# Minibinder mutations against a Bacteroidales DUF4252 protein

The target was a DUF4252 domain-containing protein from Bacteroidales, possibly a single domain of it. Its binding site lay mostly on β-strands, with hydrophobic patches among polar and charged residues.

Target sequence: MKHFLLTLLLTFIVGVCSAQTEHMKFKGVPMEGTLQTFTSKLKAKGFMPIGVQDGVSLLKGEFAGYKDCTIGAVADKSGMICKVSVIFPAMDKWGDLERCYSNYKSMLSEKYGDPKDCVENFQHDYVNDDSSKKYELEMDRCKYYCIFNGDNGEIQLEITHQSMTCYVMLSYFDNANQEKLRKQIMDDL

Starting 64-residue minibinder: QGETEIEFISDLTEEDIAFLGVVLFRLAYGPDAKDEDVFQEASQNFMDLVRAVKFKDAEDDDGN

Backbone model:
């Protein structure tokens, strides 16, 4: 009786500690700690810090064969890293966006298996040429993304825009940090 | 180091800086933020910060 209770307690404690220390990695760097600490680790990996504003740290560097990627590390309200995005250069033509997206979708599928969610459509069936597709994207009438299961998080690949600027974005999310945030929110309810 | 970081930033074109403002806004405020005034202010503040670190005295004081 006492041995089972002690064993269960120790197992529970170890399990909780292990869950809190397992993080998704970006370029081999665990997604943990403050935005400042994480930025410094990316700098040590060869990324060049540009600046920090509004909970976002921007860096430049090479990623997956592209020398001029923009990296955005995003902190939650407590200042802890929760998301890392790789932004490819903006592109004027849908064909270029779709080729970039499809290339990385294929490589991510090879590495992580089939996406767990994939939405690649336009709201209107009559959209058929590159100019119309880009316009529908800019008008928020296009959803073009897929989501993969990573080792300790999720990976999202998307064609997206801000205003008239269109680009491909690859985002890494850490399960441990998201679960911690969710628990904090649930504790308030 | 610090000198290397400054030299990398100094290679940014105006188009590069404008794109960084776009990326900043998207990441800070999410895909659903559509307030153009917030976008312009956040993007401009970041671009001004980058320029102030790299080019302010050389560009502004020369009168060019």
């Amino acid at each position: 009786m006492k041995h089972f209770l002690l064993t269960l307690l120790l197992t529970f404690i170890v399990g909780v500690c292990s869950a809190q220390t397992e993080h998704m990695k970006f370029k081999g760097v665990p997604m943990e700690g403050t935005l400042q600490t994480f930025t410094s680790k990316l700098k040590a990996k060869g990324f060049m810090p540009i600046g920090v504003q509004d909970g976002v740290s921007l860096l430049k560097g090479e990623f997956a064969g592209y020398k001029d990627c923009t990296i955005g590390a995003v902190a939650d309200k407590s200042g802890m890293i929760c998301k890392v995005s790789v932004i490819f250069p903006a592109m004027d033509k849908w064909g270029d966006l779709e080729r970039c997206y499809s290339n990385y979708k294929s490589m991510l599928s090879e590495k992580y298996g089939d996406p767990k969610d994939c939405v690649e459509n336009f709201q209107h069936d009559y959209v058929n040429d590159d100019s119309s597709k880009k316009y529908e994207l800019e008008m928020d009438r296009c959803k073009y993304y897929c989501i993969f299961n990573g080792d300790n998080g999720e990976i999202q690949l998307e064609i997206t825009h801000q205003s008239m600027t269109c680009y491909v974005m690859l985002s890494y999310f850490d399960n441990a940090n998201q679960e911690k945030l969710r628990k904090q929110i649930m504790d308030d309810l | 180091q610090g000198e290397t970081e400054i030299e990398f930033i100094s290679d940014l074109t105006e188009e590069d800086i404008a794109f960084l403002g776009v990326v900043l806004f998207r990441l800070a405020y999410g895909p659903d933020a559509k307030d153009e005034d917030v976008f312009q202010e956040a993007s401009q503040n970041f671009m001004d910060l980058v320029r102030a670190v790299k080019f302010k005295d050389a560009e502004d004081d020369d009168g060019n």

All structures and binding outcomes here came from predictions of the interface, and none was tested experimentally.

At the start, the binder's first helix supplied most of the contacts, including hydrophobic packing from F19, L20, V23, L24 and L27 and a salt bridge from R26 to target E158. Each variant was built on the best design so far, the incumbent, and compared with it.

## T4I/F19M

The T4I/F19M variant was predicted to bind less avidly than the starting design and was dropped. Binder F19 had rested on target I87, P89, A90 and T165, while loop residue T4 had no stable partner. The variant could not be placed reliably on the target, so contacts could not show which mutation hurt.

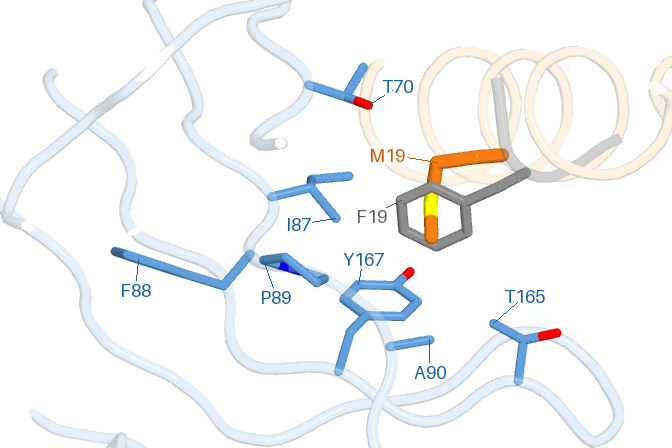
F19M near target I87, P89, A90 and T165, with the old side chain gray, the new one orange and target residues blue. Throughout, dashed lines are the polar contacts of just the one model drawn; the text goes by what most predictions agree on, which may be fewer bonds.

## L20Q/A28K

Carrying L20Q/A28K, the binder underperformed the incumbent in predicted binding. In its first helix, L20 had covered target I50 and L58, and A28 had grazed target D54 and V56. Polar side chains may have suited these largely hydrophobic neighbors poorly, but no dependable pose emerged to check that.

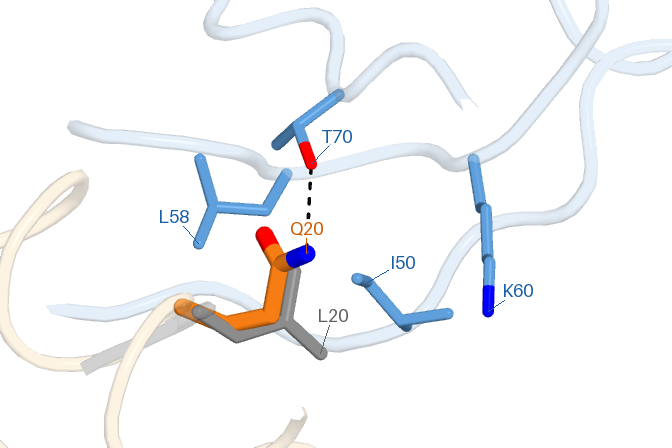
L20Q beside target I50, L58, K60 and T70.

## E5I

Once E5I was introduced, the modelled interaction strengthened, and the mutation was kept. E5, in the binder's first strand, had made no lasting contact, whereas isoleucine brushed target K43 and M48. Binder R26 meanwhile lost its hydrogen bond to the backbone of target H161. These small changes did not clearly explain the gain.

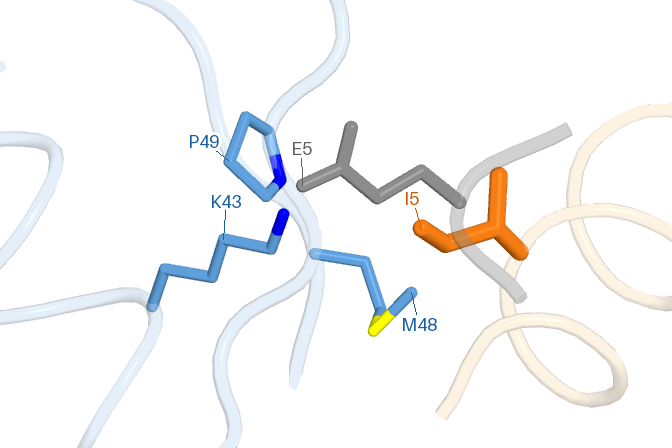
E5I near target K43, M48 and P49.

## L20V/L49V

The binder with L20V/L49V was expected to bind far less avidly than the incumbent. Its position on the target was uncertain. Binder L49, in the second helix, had no regular partner to lose, so my suspicion fell on L20V: valine is shorter, less comfortable in helices and might not reach target I50 and L58. Neither mutation was tried alone.

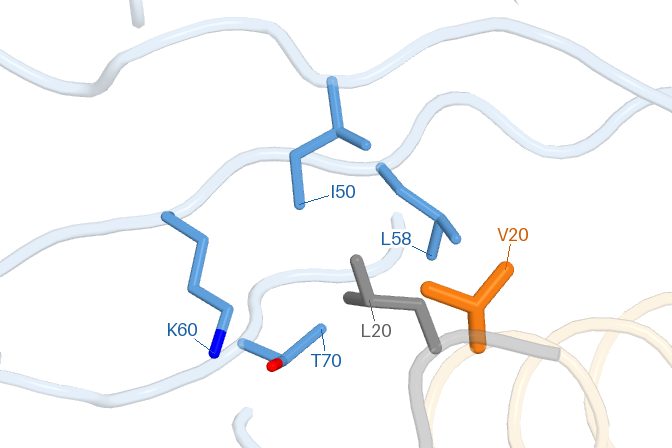
L20V with target I50, L58, K60 and T70.

## L24W/L49N

The L24W/L49N variant far outperformed the incumbent in predicted binding and replaced it. Binder L24 had lain against target Q53, V56 and L58. Tryptophan covered target Q53, D54 and V56 and hydrogen-bonded to the Q53 backbone, consistent with an indole offering both a broad face and an NH donor. Binder N49 also hydrogen-bonded to Q53.

Elsewhere, binder V22, R26 and L27 gained packing against target Y167, M169 and V74, respectively, while hydrogen bonds from binder Y29 and A42 disappeared. Engaging target Q53 from both helices plausibly helped, but the credit belonged to the pair.

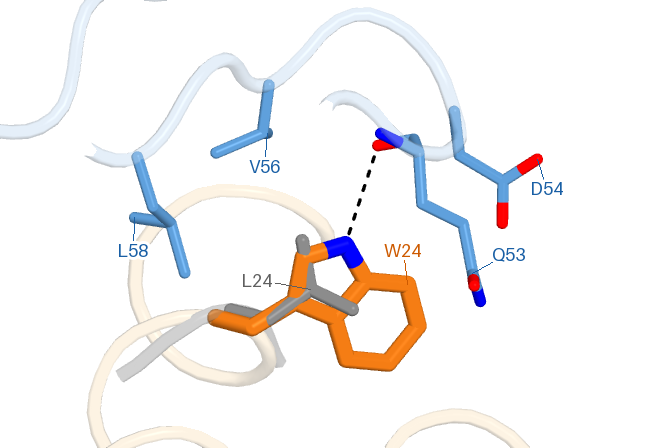
L24W among target Q53, D54, V56 and L58.

## F8N/G63S

With F8N/G63S, computed binding stayed about the same, and the incumbent stood. Binder loop residue F8 had contacted target M48, I50 and K60. Asparagine kept M48 and hydrogen-bonded to the backbone of target P49, while binder I5 and E7 formed backbone hydrogen bonds with target V52 and I50. This strand pairing may have offset the lost aromatic packing. Binder position 63 stayed unengaged.

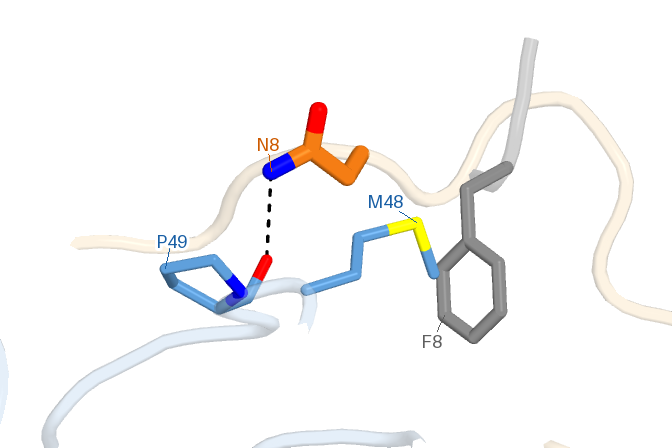
F8N near target M48 and P49, with the old binder laid onto the new pose.

## E36H/F39S

The E36H/F39S variant was predicted to bind much more weakly than the incumbent. Both second-helix positions lost their partners: binder E36 had hydrogen-bonded to target S163, and F39 had leaned on target Q162. Binder F19 and V22 also came off target Y167, although R26 gained contacts. This end of the helix probably served as an anchor, with each residue's share unresolved.

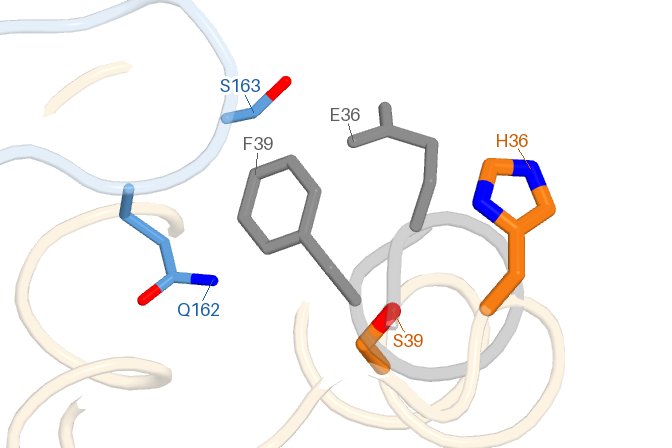
E36H/F39S beside target Q162 and S163.

## I6F

The binder carrying I6F roughly matched the incumbent in modelled binding and was not kept. Neither side chain at this strand position held a steady contact with the target, so the larger ring apparently added nothing in this setting. Binder V22 lost its packing against target Y167.

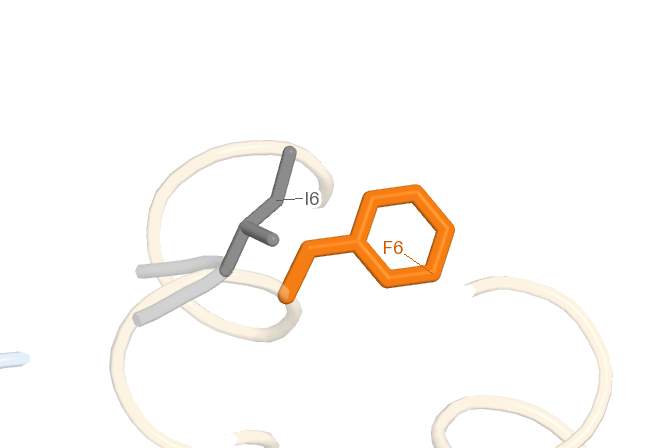
I6F, with no target residue close enough to be drawn.

## F8Q/F46E

After F8Q/F46E, the predicted interaction weakened greatly. Binder Q8 retained only target M48, and E46, in the second helix, lost the phenylalanine's contacts with target Q53 and L58. The pose shifted, and the salt bridge from binder K34 to target D140 broke. A carboxylate is a poor partner for leucine, making F46E a plausible but unproven cause.

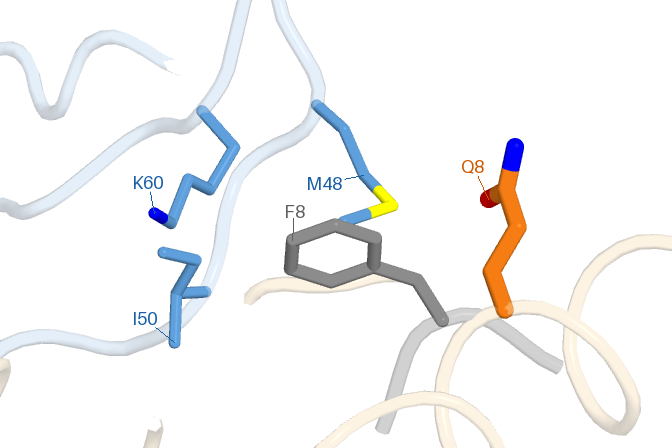
F8Q with target M48, I50 and K60.

## L27F

The binder with L27F was expected to bind less avidly than the incumbent. In the first helix, L27 had sat against target V56, G72 and V74. Phenylalanine kept these and added target L58, K83, S85, I87 and M169. New contacts also appeared elsewhere, but binder F8 left target I50 and K60, and binder F19 left target Y167. The bulkier ring may have disturbed the overall fit despite touching more of the target.

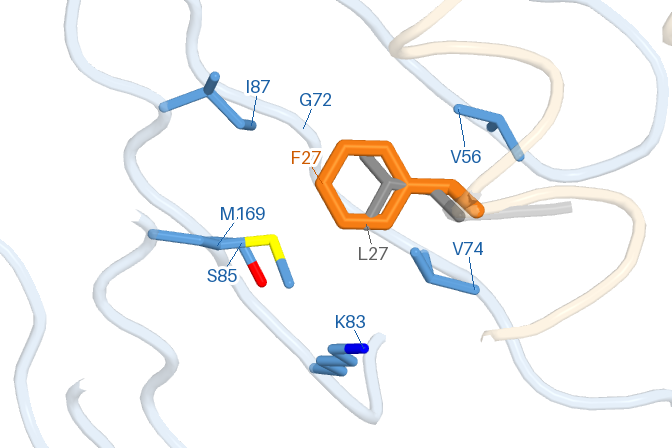
L27F among target V56, G72, V74, K83, S85, I87 and M169.

## I6F/F8N

The I6F/F8N variant outperformed the incumbent in computed binding, and both mutations were carried forward. Binder F6 now lay on target G51, where the absence of a side chain leaves room for a ring. Binder N8 again contacted target M48 and the P49 backbone, and binder I5 and E7 paired with target V52 and I50, though binder L20 loosened from I50.

Neither I6F alone nor F8N alongside G63S had helped. My reading was that N8 favored the strand pairing, which then positioned F6 to pack.

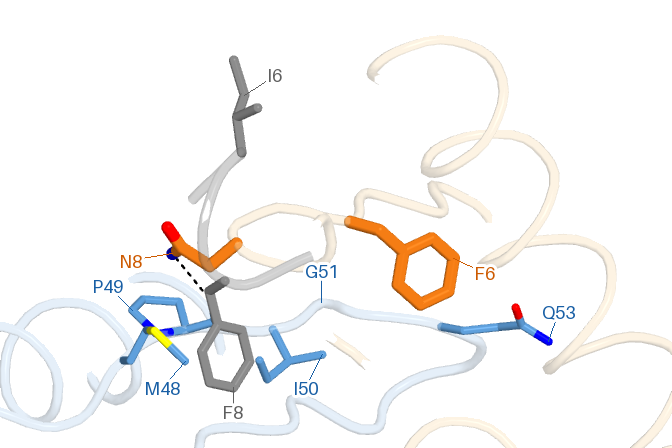
I6F/F8N along target M48, P49, I50, G51 and Q53, with the old binder laid onto the new pose.

## L20R/K34Y

Once L20R/K34Y went in, the modelled interaction weakened sharply. Binder L20 had by then only skimmed the target, whereas arginine packed against target I50 and L58, formed a salt bridge with D68 and hydrogen-bonded to T70. However, Y34 in the binder's loop lost the salt bridge to target D140, and binder E36 and F19 lost target S163 and Y167. Those losses, or the cost of partly burying arginine, may have outweighed the additions.

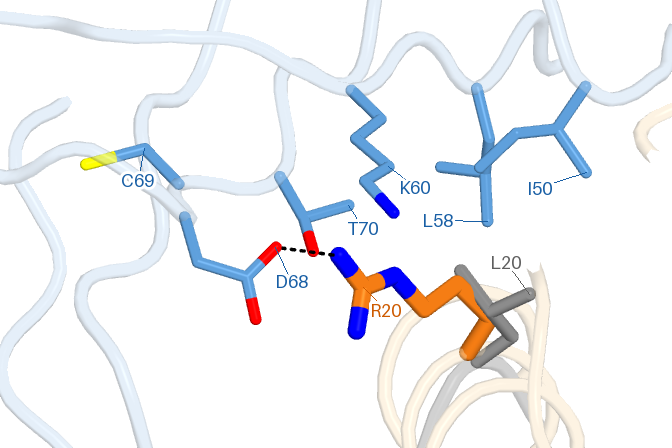
L20R near target I50, L58, D68 and T70.

## T4H/F19R

The T4H/F19R variant was predicted to bind about as avidly as the incumbent, which stayed. Binder H4 touched target Q53 as threonine had. R19 gave up the ring's contacts with target I87, A90, T165 and Y167, while binder R26 and F39 picked up packing against target T160 and S163. Either other changes compensated, or F19 mattered less than its contacts suggested.

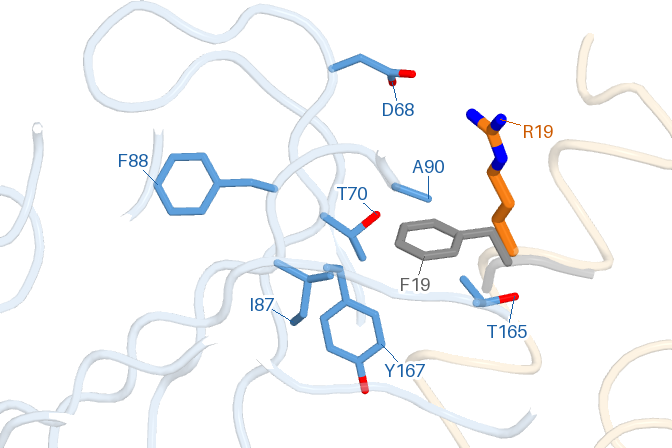
F19R with target I87, A90, T165 and Y167.

## Q1K

Carrying Q1K, the binder about equalled the incumbent in expected binding, and the mutation was left behind. Its N-terminal glutamine had no stable partner, and lysine only grazed target D54. Opposite charges probably gained little on an exposed chain end.

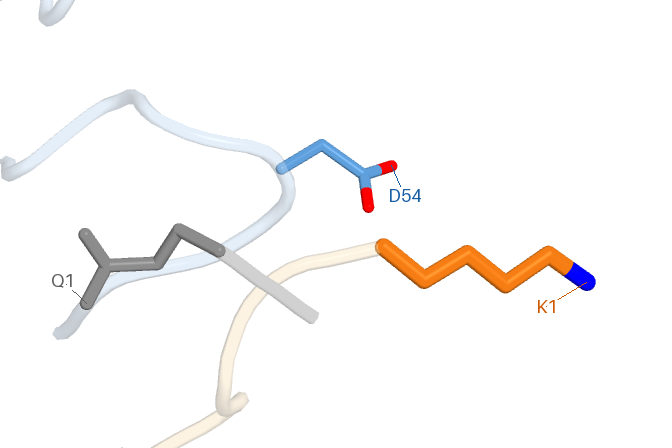
Q1K near target D54, with the old binder laid onto the new pose.

## I9A/K34D

With I9A/K34D, the computed interaction weakened. Both positions lay in binder loops: alanine lost a glancing contact with target I50, and aspartate lost the salt bridge to target D140. Reversing the charge near an acidic partner seemed the likelier cause, in line with the K34Y variant, though neither isolated position 34.

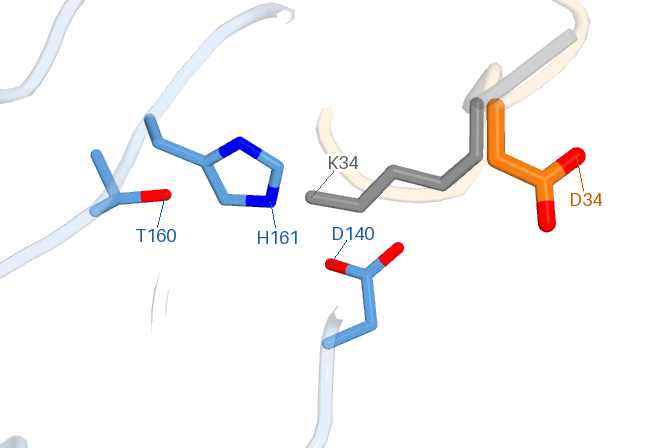
K34D beside target D140, T160 and H161.

## I5R/F55K

The binder with I5R/F55K was expected to bind more avidly and became the incumbent. Binder R5 kept the backbone hydrogen bond to target V52 and added packing against it, as arginine's long aliphatic stem allows. Binder E3 also reached V52. Position 55, in the binder's second helix, had no steady target contact either way, although an indirect benefit from lysine remained possible.

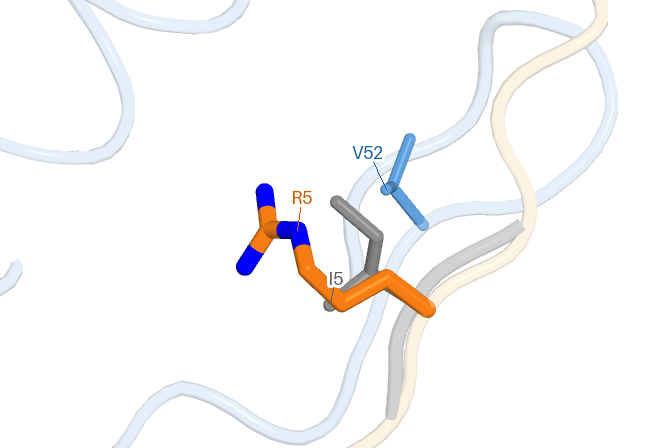
I5R against target V52.

## F39Y

The F39Y variant roughly matched the incumbent in predicted binding and was not adopted. Tyrosine rested on target Q162 just as phenylalanine had, suggesting that the shared ring did the work. Binder E3 and F19 lost contact with target V52 and P89 at no evident cost.

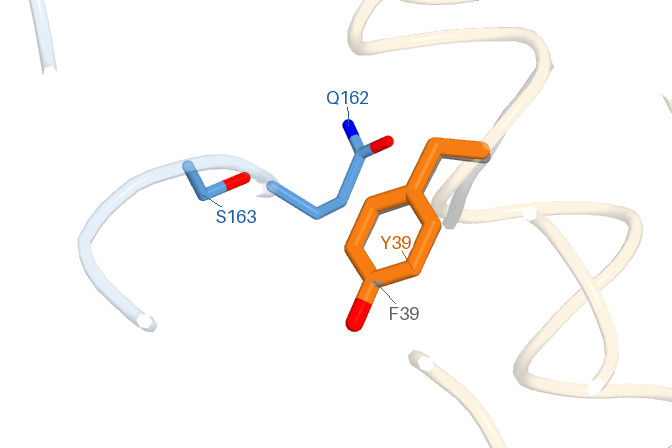
F39Y next to target Q162 and S163.

## The design with E5R/I6F/F8N/L24W/L49N/F55K

The best design overall was the one reached with I5R/F55K. It was predicted to bind far better than the start, with a confidently modelled interface.

Final sequence: QGETRFENISDLTEEDIAFLGVVWFRLAYGPDAKDEDVFQEASQNFMDNVRAVKKKDAEDDDGN

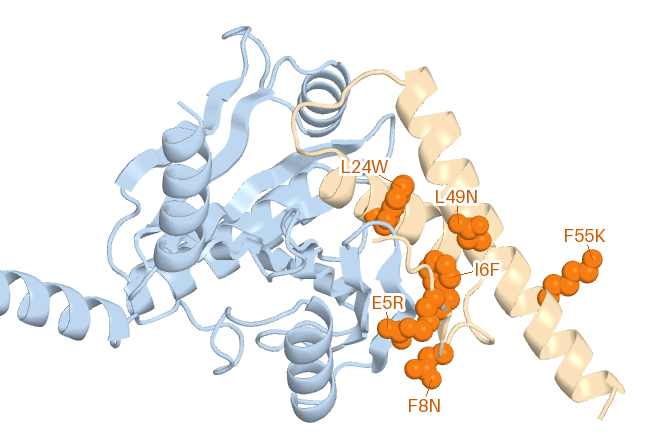
The final complex, with the target pale blue, the binder pale orange and side chains that differ from the start as orange spheres.

## What this target wanted from a binder

The predictions favored a binder strand paired with the target backbone at I50 and V52, with F6 and N8 present together and R5, introduced alongside K55, lying against target V52. They also favored binder W24 and N49 as a pair, supplying aromatic packing and hydrogen bonds around target Q53.

The preferred binders kept leucine at 20 and 27, aromatic rings at 39 and 46, and E36 for target S163. Basic residues at binder positions 26 and 34 met target E158 and D140, although R26 was never varied. Tyrosine was tolerated at binder position 39, as was arginine at 19 alongside T4H.

The predictions disfavored phenylalanine at binder position 27. They also disfavored variants that replaced binder L20 or K34, put glutamate at 46, or removed E36 and F39 together, though each of those warnings rested on paired mutations.